# Side-chain swaps in a minibinder against a DUF3108 protein

The binder covers a surface made mostly of β-strands on a DUF3108 domain-containing protein from Hyphomonadaceae. Aliphatic and aromatic side chains give this surface a hydrophobic character, with charged and polar groups on neighbouring strands and loops. The 85-residue minibinder meets it with its second and third helices and a C-terminal tail.

Target sequence: MKRTLAVLFASTAMIASPAAAKNSGGAWTPEPGDVIEFDVLRKGKPFGSHSVTFGEDSNGRLTARTDVLLKAGLGPITVFKYELDATEVWQDGQLVSLNGEVNDDGKEGQVTATRAGNELDVDGTQFDGRVTASIIPSSHWNFAATKATELLSTEDGEILDVSVSEQGKEVIVAAGEEVEAARYLLDSDIDVTLWYDEAGRWLKLAFEARGQDIEYVLTKPY

Starting binder: GLTKEQREQLEEILKEAREFKKEVEKDLAEEGTKAQAPALKRVEQLEALILSYLKNGATQAQIDSVKDIVDLAILAYRSGFRAAQ

Here is the predicted structure of the unmutated complex.
Amino acid sequence: MKRTLAVLFASTAMIASPAAAKNSGGAWTPEPGDVIEFDVLRKGKPFGSHSVTFGEDSNGRLTARTDVLLKAGLGPITVFKYELDATEVWQDGQLVSLNGEVNDDGKEGQVTATRAGNELDVDGTQFDGRVTASIIPSSHWNFAATKATELLSTEDGEILDVSVSEQGKEVIVAAGEEVEAARYLLDSDIDVTLWYDEAGRWLKLAFEARGQDIEYVLTKPY
Amino acid sequence: GLTKEQREQLEEILKEAREFKKEVEKDLAEEGTKAQAPALKRVEQLEALILSYLKNGATQAQIDSVKDIVDLAILAYRSGFRAAQ
């Protein structure tokens, strides 16, 4: 199997199984070397960055590495710092493993999840047990999350109950270009708005909590 | 110099920071030190900055910034930042 090589093959002559390589429900399937990059703004000012870097492991399986750094302060006073590093491994459109580590302003969390047959064996700060192997991580790049009622937290393994609804389509600016996007409301502890293009590519995130307006601004075209 | 309005803004921010500081001190006394000790240090630094502004003056931009950061510090301590999920 050559999810990366099938894509490389497709770039040379082949349209073999784009639907079989997709796990998002849209036409886009990530390829090794793809990067999703956001600047994260808080109340219109720099707050940090959020990226997803796609690669390939030694067995030809797709990897997705999420790196988040959020930080705010005033002069020498750092008031908030959030760091997340998470790696997903995907094969045949299913999650094979997740390794995540978070420092949420001094509160540490971690998760290790490994596929065992049709289940995922999760060992995390907030959950230790088994779930269906079809669960989608909370990393947002995978459009299939818009159909989910549960997400696996990349921070700590919590099983997040979610309600996702399409709110409509609109034109937004992403990486300096106007793009038609579908807007989704992810209703959980905090309501989060997500935008995907017609191919299911993640373009934007926004939310407001306690007067803190957070916005993801895509910095690189797909 | 501060205007009357600017002084009142800073005094209100100081009051909020001191109420928050008492909250952190109470939690530290009852539960331990993991997140509370860094939060206490941060609010003490913010308190000192606000007091310096009251003594030495500040621009409106500085007053707005310290208000914003006090609000963020309180949000982060009470709720955490779960929206990254």

All structures and binding effects described here are inferred by computation, not observed in experiments. Each variant is built on and compared with the reference, meaning the best design so far, and its swaps carry forward only if it becomes the new reference.

## Asp68Ala

Binder Asp68, on helix 3, forms salt bridges with target Arg42 and Lys43. With alanine here, the design is predicted to bind about as tightly as before. Ala68 still rests against target Lys43, and its backbone hydrogen-bonds to target Gln212. The salt bridges appear dispensable, perhaps because water competes for these charges.

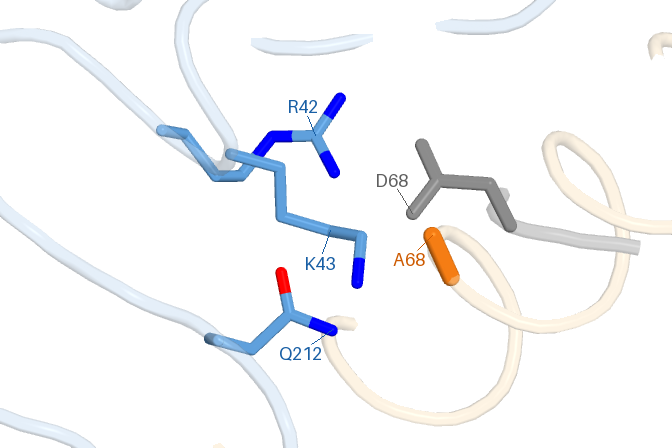
Asp68Ala, with the old side chain in gray, the new one in orange, and target Arg42, Lys43 and Gln212 in blue. Throughout, dashed lines are the polar contacts of just the one model drawn; the text goes by what most predictions agree on, which may be fewer bonds.

## Ala73Met

On helix 3, binder Ala73 only grazes target Val79. Predicted binding is essentially unchanged by methionine. The longer side chain finds no lasting partner on the target, which probably explains why it adds nothing.

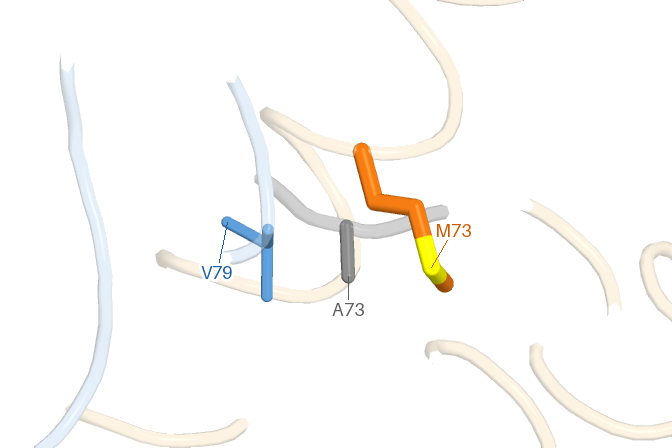
Ala73Met beside target Val79.

## Ser65Tyr

Binder Ser65, earlier in helix 3, lies just within reach of target Leu74. The tyrosine variant is predicted to bind about as well as the reference. The ring skims target Gly73, Leu74 and Val79, while binder Leu49 and Val66 lose their hold on that leucine. New contacts elsewhere, including a backbone hydrogen bond from the tail to target His140, may offset the losses.

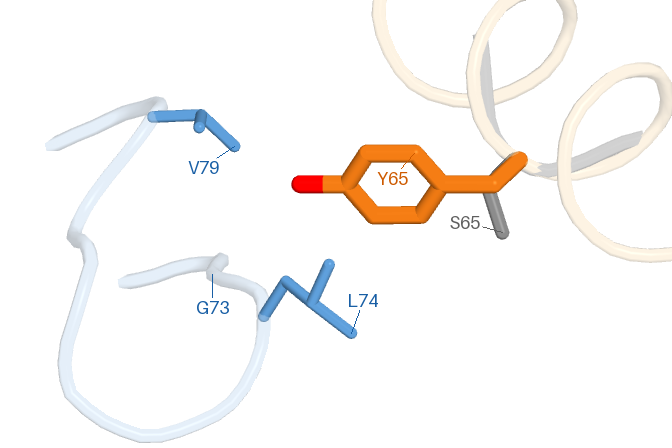
Ser65Tyr near target Gly73, Leu74 and Val79, with the old binder superimposed on the new pose.

## Phe81Trp

In the binder's tail, Phe81 nestles among target Phe47, Phe80, Phe207 and Ile214. Tryptophan leaves predicted binding much the same. It keeps those partners and also reaches target Leu70 and Tyr82, so the patch seems to accommodate a larger ring without rewarding it.

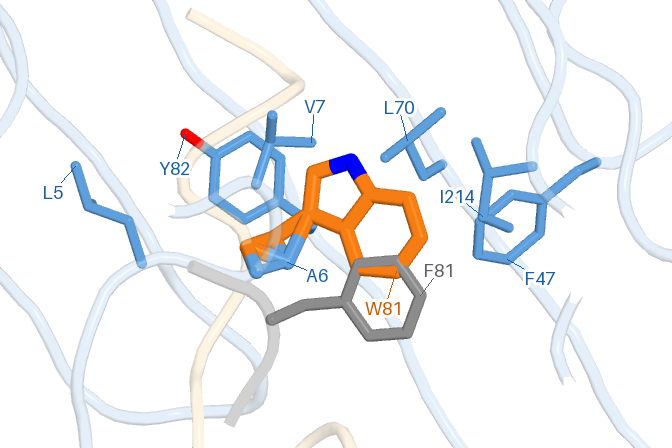
Phe81Trp among target Phe47, Leu70, Tyr82 and Ile214.

## Asp68Trp

This swap puts a large aromatic group in place of the binder aspartate that pairs with target Arg42 and Lys43. No real change in binding is predicted. Trp68 lies against target Arg42, Ala72 and Gln212 and hydrogen-bonds to the glutamine, but binder Leu72 and Leu75 give up contacts nearby. One set of interactions apparently substitutes for another.

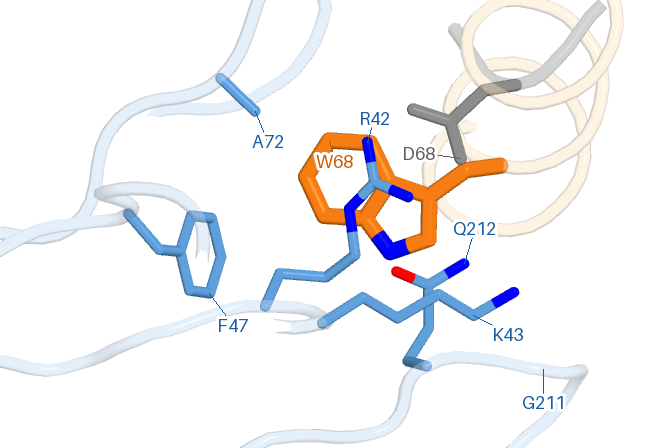
Asp68Trp with target Arg42, Lys43, Ala72 and Gln212.

## Leu75Trp + Ala76Phe

On helix 3, binder Leu75 leans on target Arg210 and Gln212, and binder Ala76 on target Phe80. The double variant is predicted to bind no more tightly or weakly than the reference. Both rings keep the old partners, and Phe76 adds target Phe47, while binder Phe81 loses target Phe47 and Phe80. The two binder phenylalanines may compete for one patch, though the effects of the swaps cannot be separated.

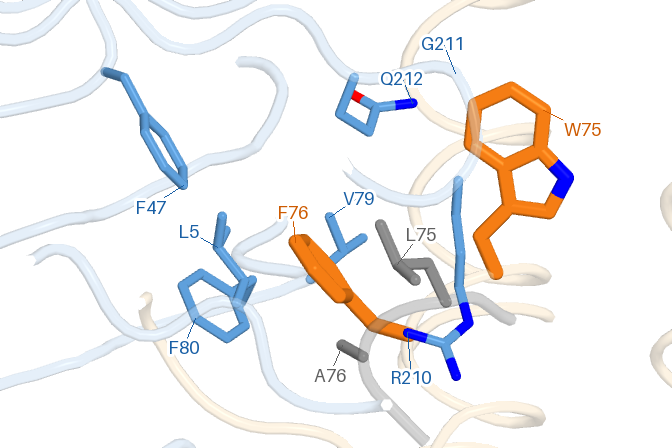
Leu75Trp + Ala76Phe near target Phe47, Phe80, Arg210 and Gln212.

## Phe81Leu

Leucine replaces the tail ring that contacts target Phe47, Phe80, Phe207 and Ile214. Computed binding holds steady. Leu81 retains the target phenylalanines and loses the isoleucine. Taken with the tryptophan variant, this suggests that hydrophobic side chains of quite different sizes serve here.

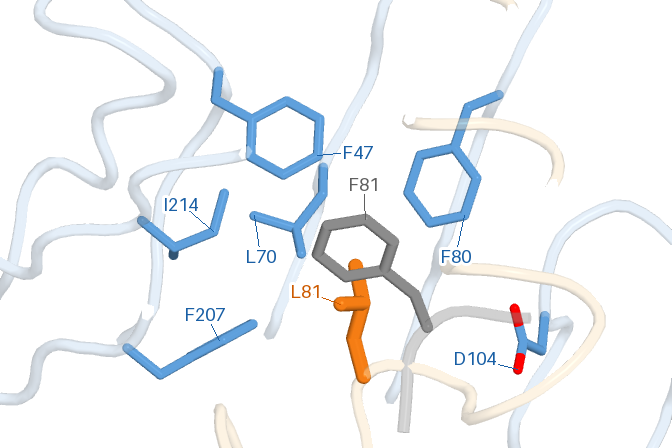
Phe81Leu among target Phe47, Phe80, Phe207 and Ile214.

## Pro38Leu

Binder Pro38 sits in helix 2 and has no consistent contact with the target. The leucine variant is predicted to bind more tightly and becomes the reference. Leu38 itself only brushes target Asp105, but binder Arg42 now meets target Thr78, and binder Ala84 meets target Phe207. The benefit is probably indirect: proline lacks the amide hydrogen used in helical hydrogen bonds, and replacing it may let the helix settle better.

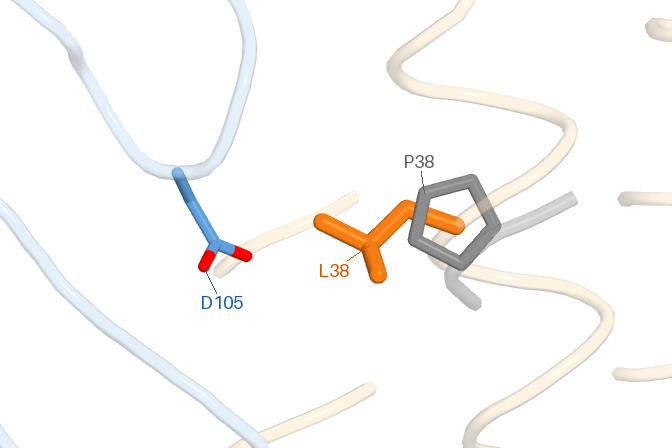
Pro38Leu near target Asp105.

## Ile69Met

From helix 3, binder Ile69 presses against target Gly73, Leu74 and Val79. With methionine, the design is predicted to bind more tightly, so the swap is kept. Met69 has the same partners, and binder Leu46 eases away from target Ile77. These contacts do not explain the gain, though a flexible, unbranched chain may fit the patch better and generally suits a helix.

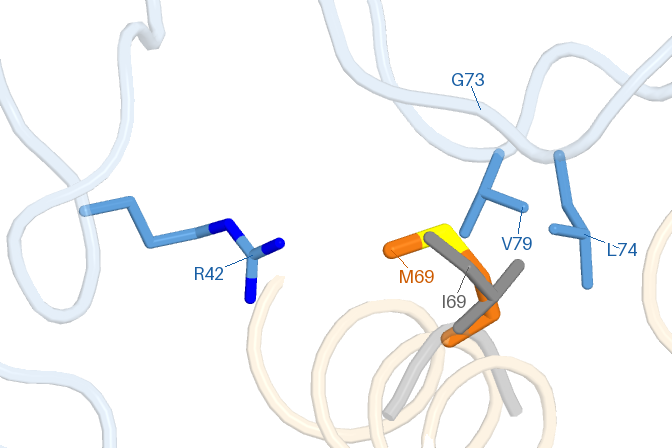
Ile69Met with target Gly73, Leu74 and Val79.

## Arg82Gly

Binder Arg82, in the tail, makes a salt bridge with target Glu158. Removing the side chain has little effect on predicted binding. Gly82 makes only glancing contact with target Tyr82, Asp104 and Glu155, so the ion pair seems to contribute little overall.

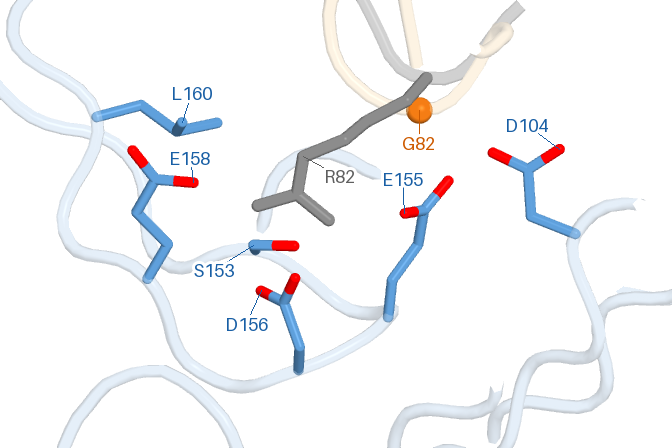
Arg82Gly near target Asp104, Glu155 and Glu158.

## Gln85Asn

The binder's terminal Gln85 hydrogen-bonds to target Ser138, Thr154 and Glu155. The variant with the shorter amide is predicted to bind about equally well. Asn85 hydrogen-bonds to target Tyr82, touches target Leu84 and holds target Ser138 through its backbone. The chain end can evidently trade one polar arrangement for another.

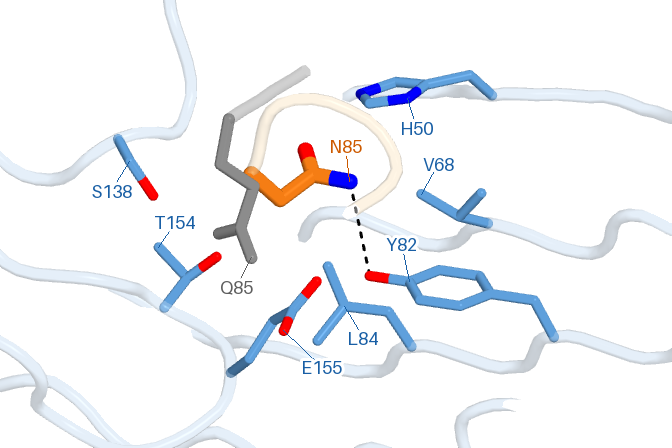
Gln85Asn with target Tyr82, Leu84, Ser138, Thr154 and Glu155.

## Leu46Trp

Binder Leu46, on helix 2, is in marginal contact with target Ile77 and Val79. The tryptophan variant is predicted to bind far more weakly. Trp46 does reach target Val79, but binder Gln45 loses target Ile77, and binder Ser65 and Val66 lose target Leu74. The bulky ring likely acts as a wedge, disturbing how both helices sit on this hydrophobic stretch.

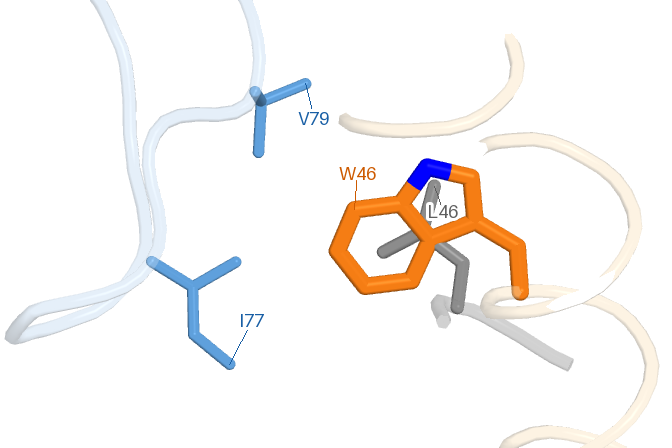
Leu46Trp beside target Ile77 and Val79.

## Leu49Met

One turn along helix 2, binder Leu49 rests on target Leu74. Methionine makes no appreciable difference to predicted binding. It touches the same leucine and presumably offers a similar hydrophobic surface.

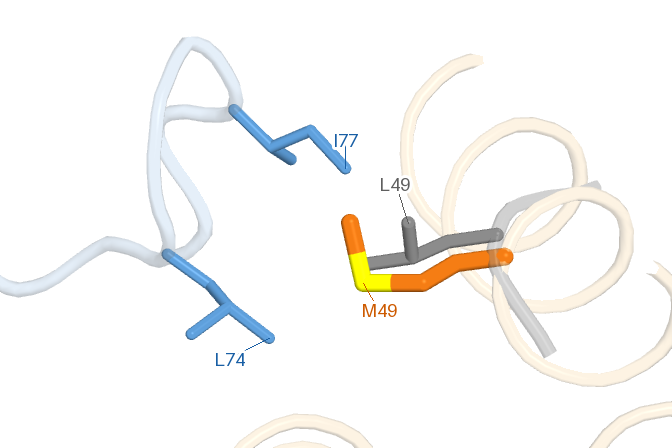
Leu49Met beside target Leu74 and Ile77.

## Leu72Ile

Binder Leu72, on helix 3, fits against target Arg42, Val79 and Phe80. With its isomer in place, the binder is predicted to bind more weakly. Ile72 keeps target Arg42 and Val79 and picks up target Ala72 and Gln212, but loses the phenylalanine. Branching closer to the backbone may cost an aromatic contact that the new ones cannot replace.

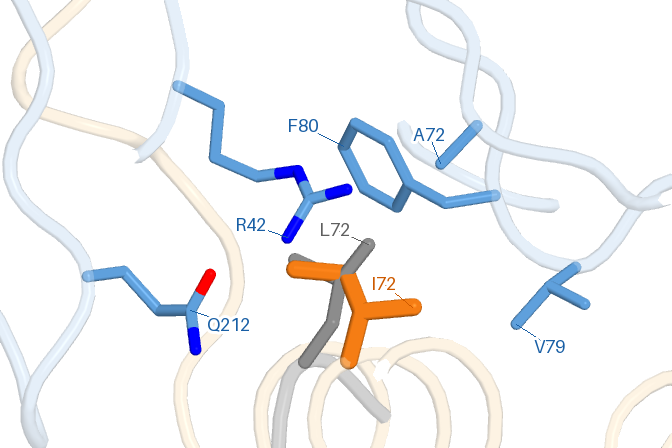
Leu72Ile among target Arg42, Ala72, Val79, Phe80 and Gln212.

## Leu75Phe

In the current reference, binder Leu75 lies along target Ala209, Arg210 and Gln212. Tighter binding is predicted for phenylalanine, and this variant becomes the reference. The partners stay the same, so any explanation is tentative, but a flat ring may cover them more closely. Tryptophan appeared here only alongside Ala76Phe, leaving its own effect unknown.

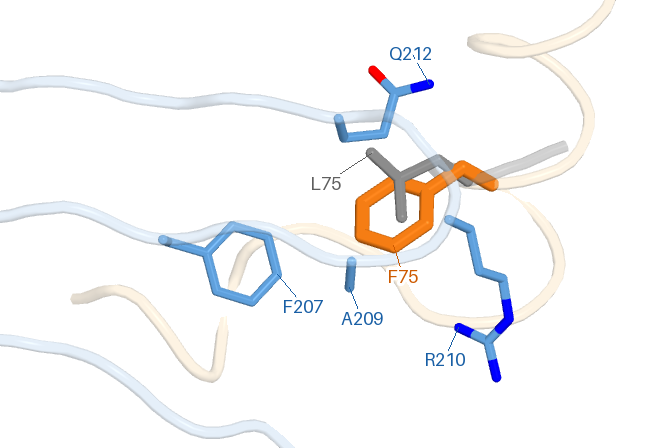
Leu75Phe with target Ala209, Arg210 and Gln212.

## Ala76Val + Arg82Ser

Binder Ala76 touches target Phe80, while binder Arg82 now pairs with target Glu155, Asp156 and Glu158. Together, the swaps give a design predicted to bind more weakly. Val76 contacts target Phe80 and Asp105, and Ser82 hardly reaches target Asp104 and Glu155. The earlier tolerance of Arg82Gly casts some suspicion on valine, a β-branched residue in a helix, but either swap could be responsible.

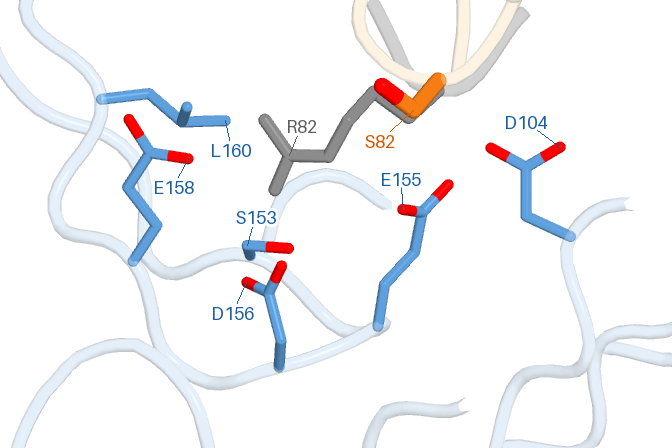
Arg82Ser near target Asp104, Glu155, Asp156 and Glu158.

## Ser65Glu

Binder Ser65 sits against target Leu74 in the reference. The glutamate variant is predicted to bind with similar strength. Glu65 keeps that contact while binder Leu49 loses it, and the added charge forms no salt bridge with the target, which may be why nothing is gained.

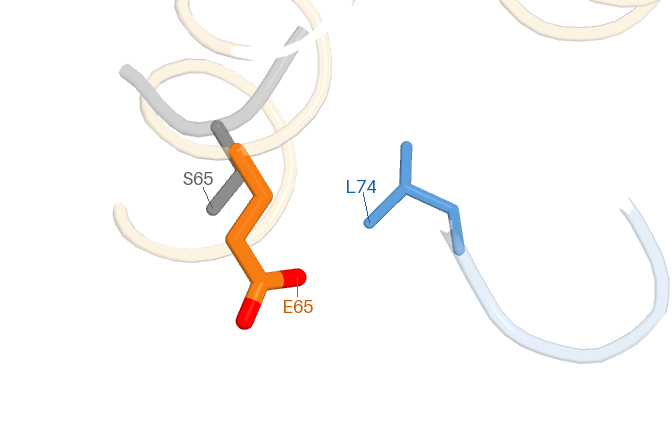
Ser65Glu beside target Leu74.

## Ser65Glu + Ala76Gly

These helix 3 swaps replace binder Ser65, next to target Leu74, and binder Ala76, next to target Phe80. The variant is predicted to bind more tightly, and both swaps are kept. The backbones of binder Gly76 and Tyr77 hydrogen-bond to target Lys107, and binder Phe81 shifts from target Phe47 and Phe80 to target Leu70 and Tyr82.

Since Ser65Glu alone is neutral, glycine probably makes the difference, although it may depend on the glutamate. Its backbone freedom could let the helix end and tail rearrange. Size alone is a poorer explanation, because the variant carrying Phe76 holds its ground.

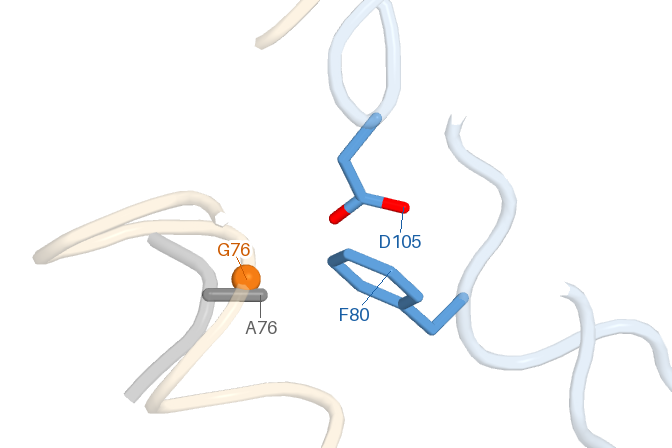
Ala76Gly near target Phe80 and Asp105.

## Pro38Leu + Ser65Glu + Ile69Met + Leu75Phe + Ala76Gly

The best design combines these five swaps. It is predicted to bind far more tightly than the starting binder, and its interface is modelled with confidence.

Final binder: GLTKEQREQLEEILKEAREFKKEVEKDLAEEGTKAQALALKRVEQLEALILSYLKNGATQAQIDEVKDMVDLAIFGYRSGFRAAQ

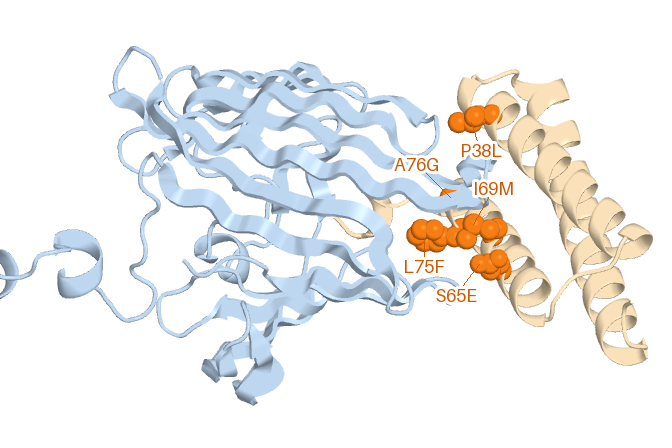
The whole final complex, with the target in pale blue, the binder in pale orange, and side chains that differ from the start as orange spheres.

## What this target wants from a binder

The predictions favor a closely fitted hydrophobic face on helix 3: methionine at binder position 69 against target Leu74 and Val79, leucine at 72 reaching target Phe80, and phenylalanine at 75 beside target Arg210 and Gln212. They also favor leucine over proline at binder position 38 and, at least alongside Glu65, glycine at 76, where the backbone engages target Lys107.

Binder Arg42 links helix 2 to target Asp105 and the backbone of target Thr78 and Val79, though no variant tests it. In the tail, position 81 occupies the patch around target Phe207 and accepts leucine, phenylalanine or tryptophan in the starting design. Binder positions 49, 65, 68, 73, 82 and 85 tolerate the single swaps tried.

The predictions argue against tryptophan's bulk at binder position 46, isoleucine at 72, and valine at 76 combined with serine at 82. Extra contacts alone are a poor guide, particularly when a larger side chain gains them at its neighbours' expense.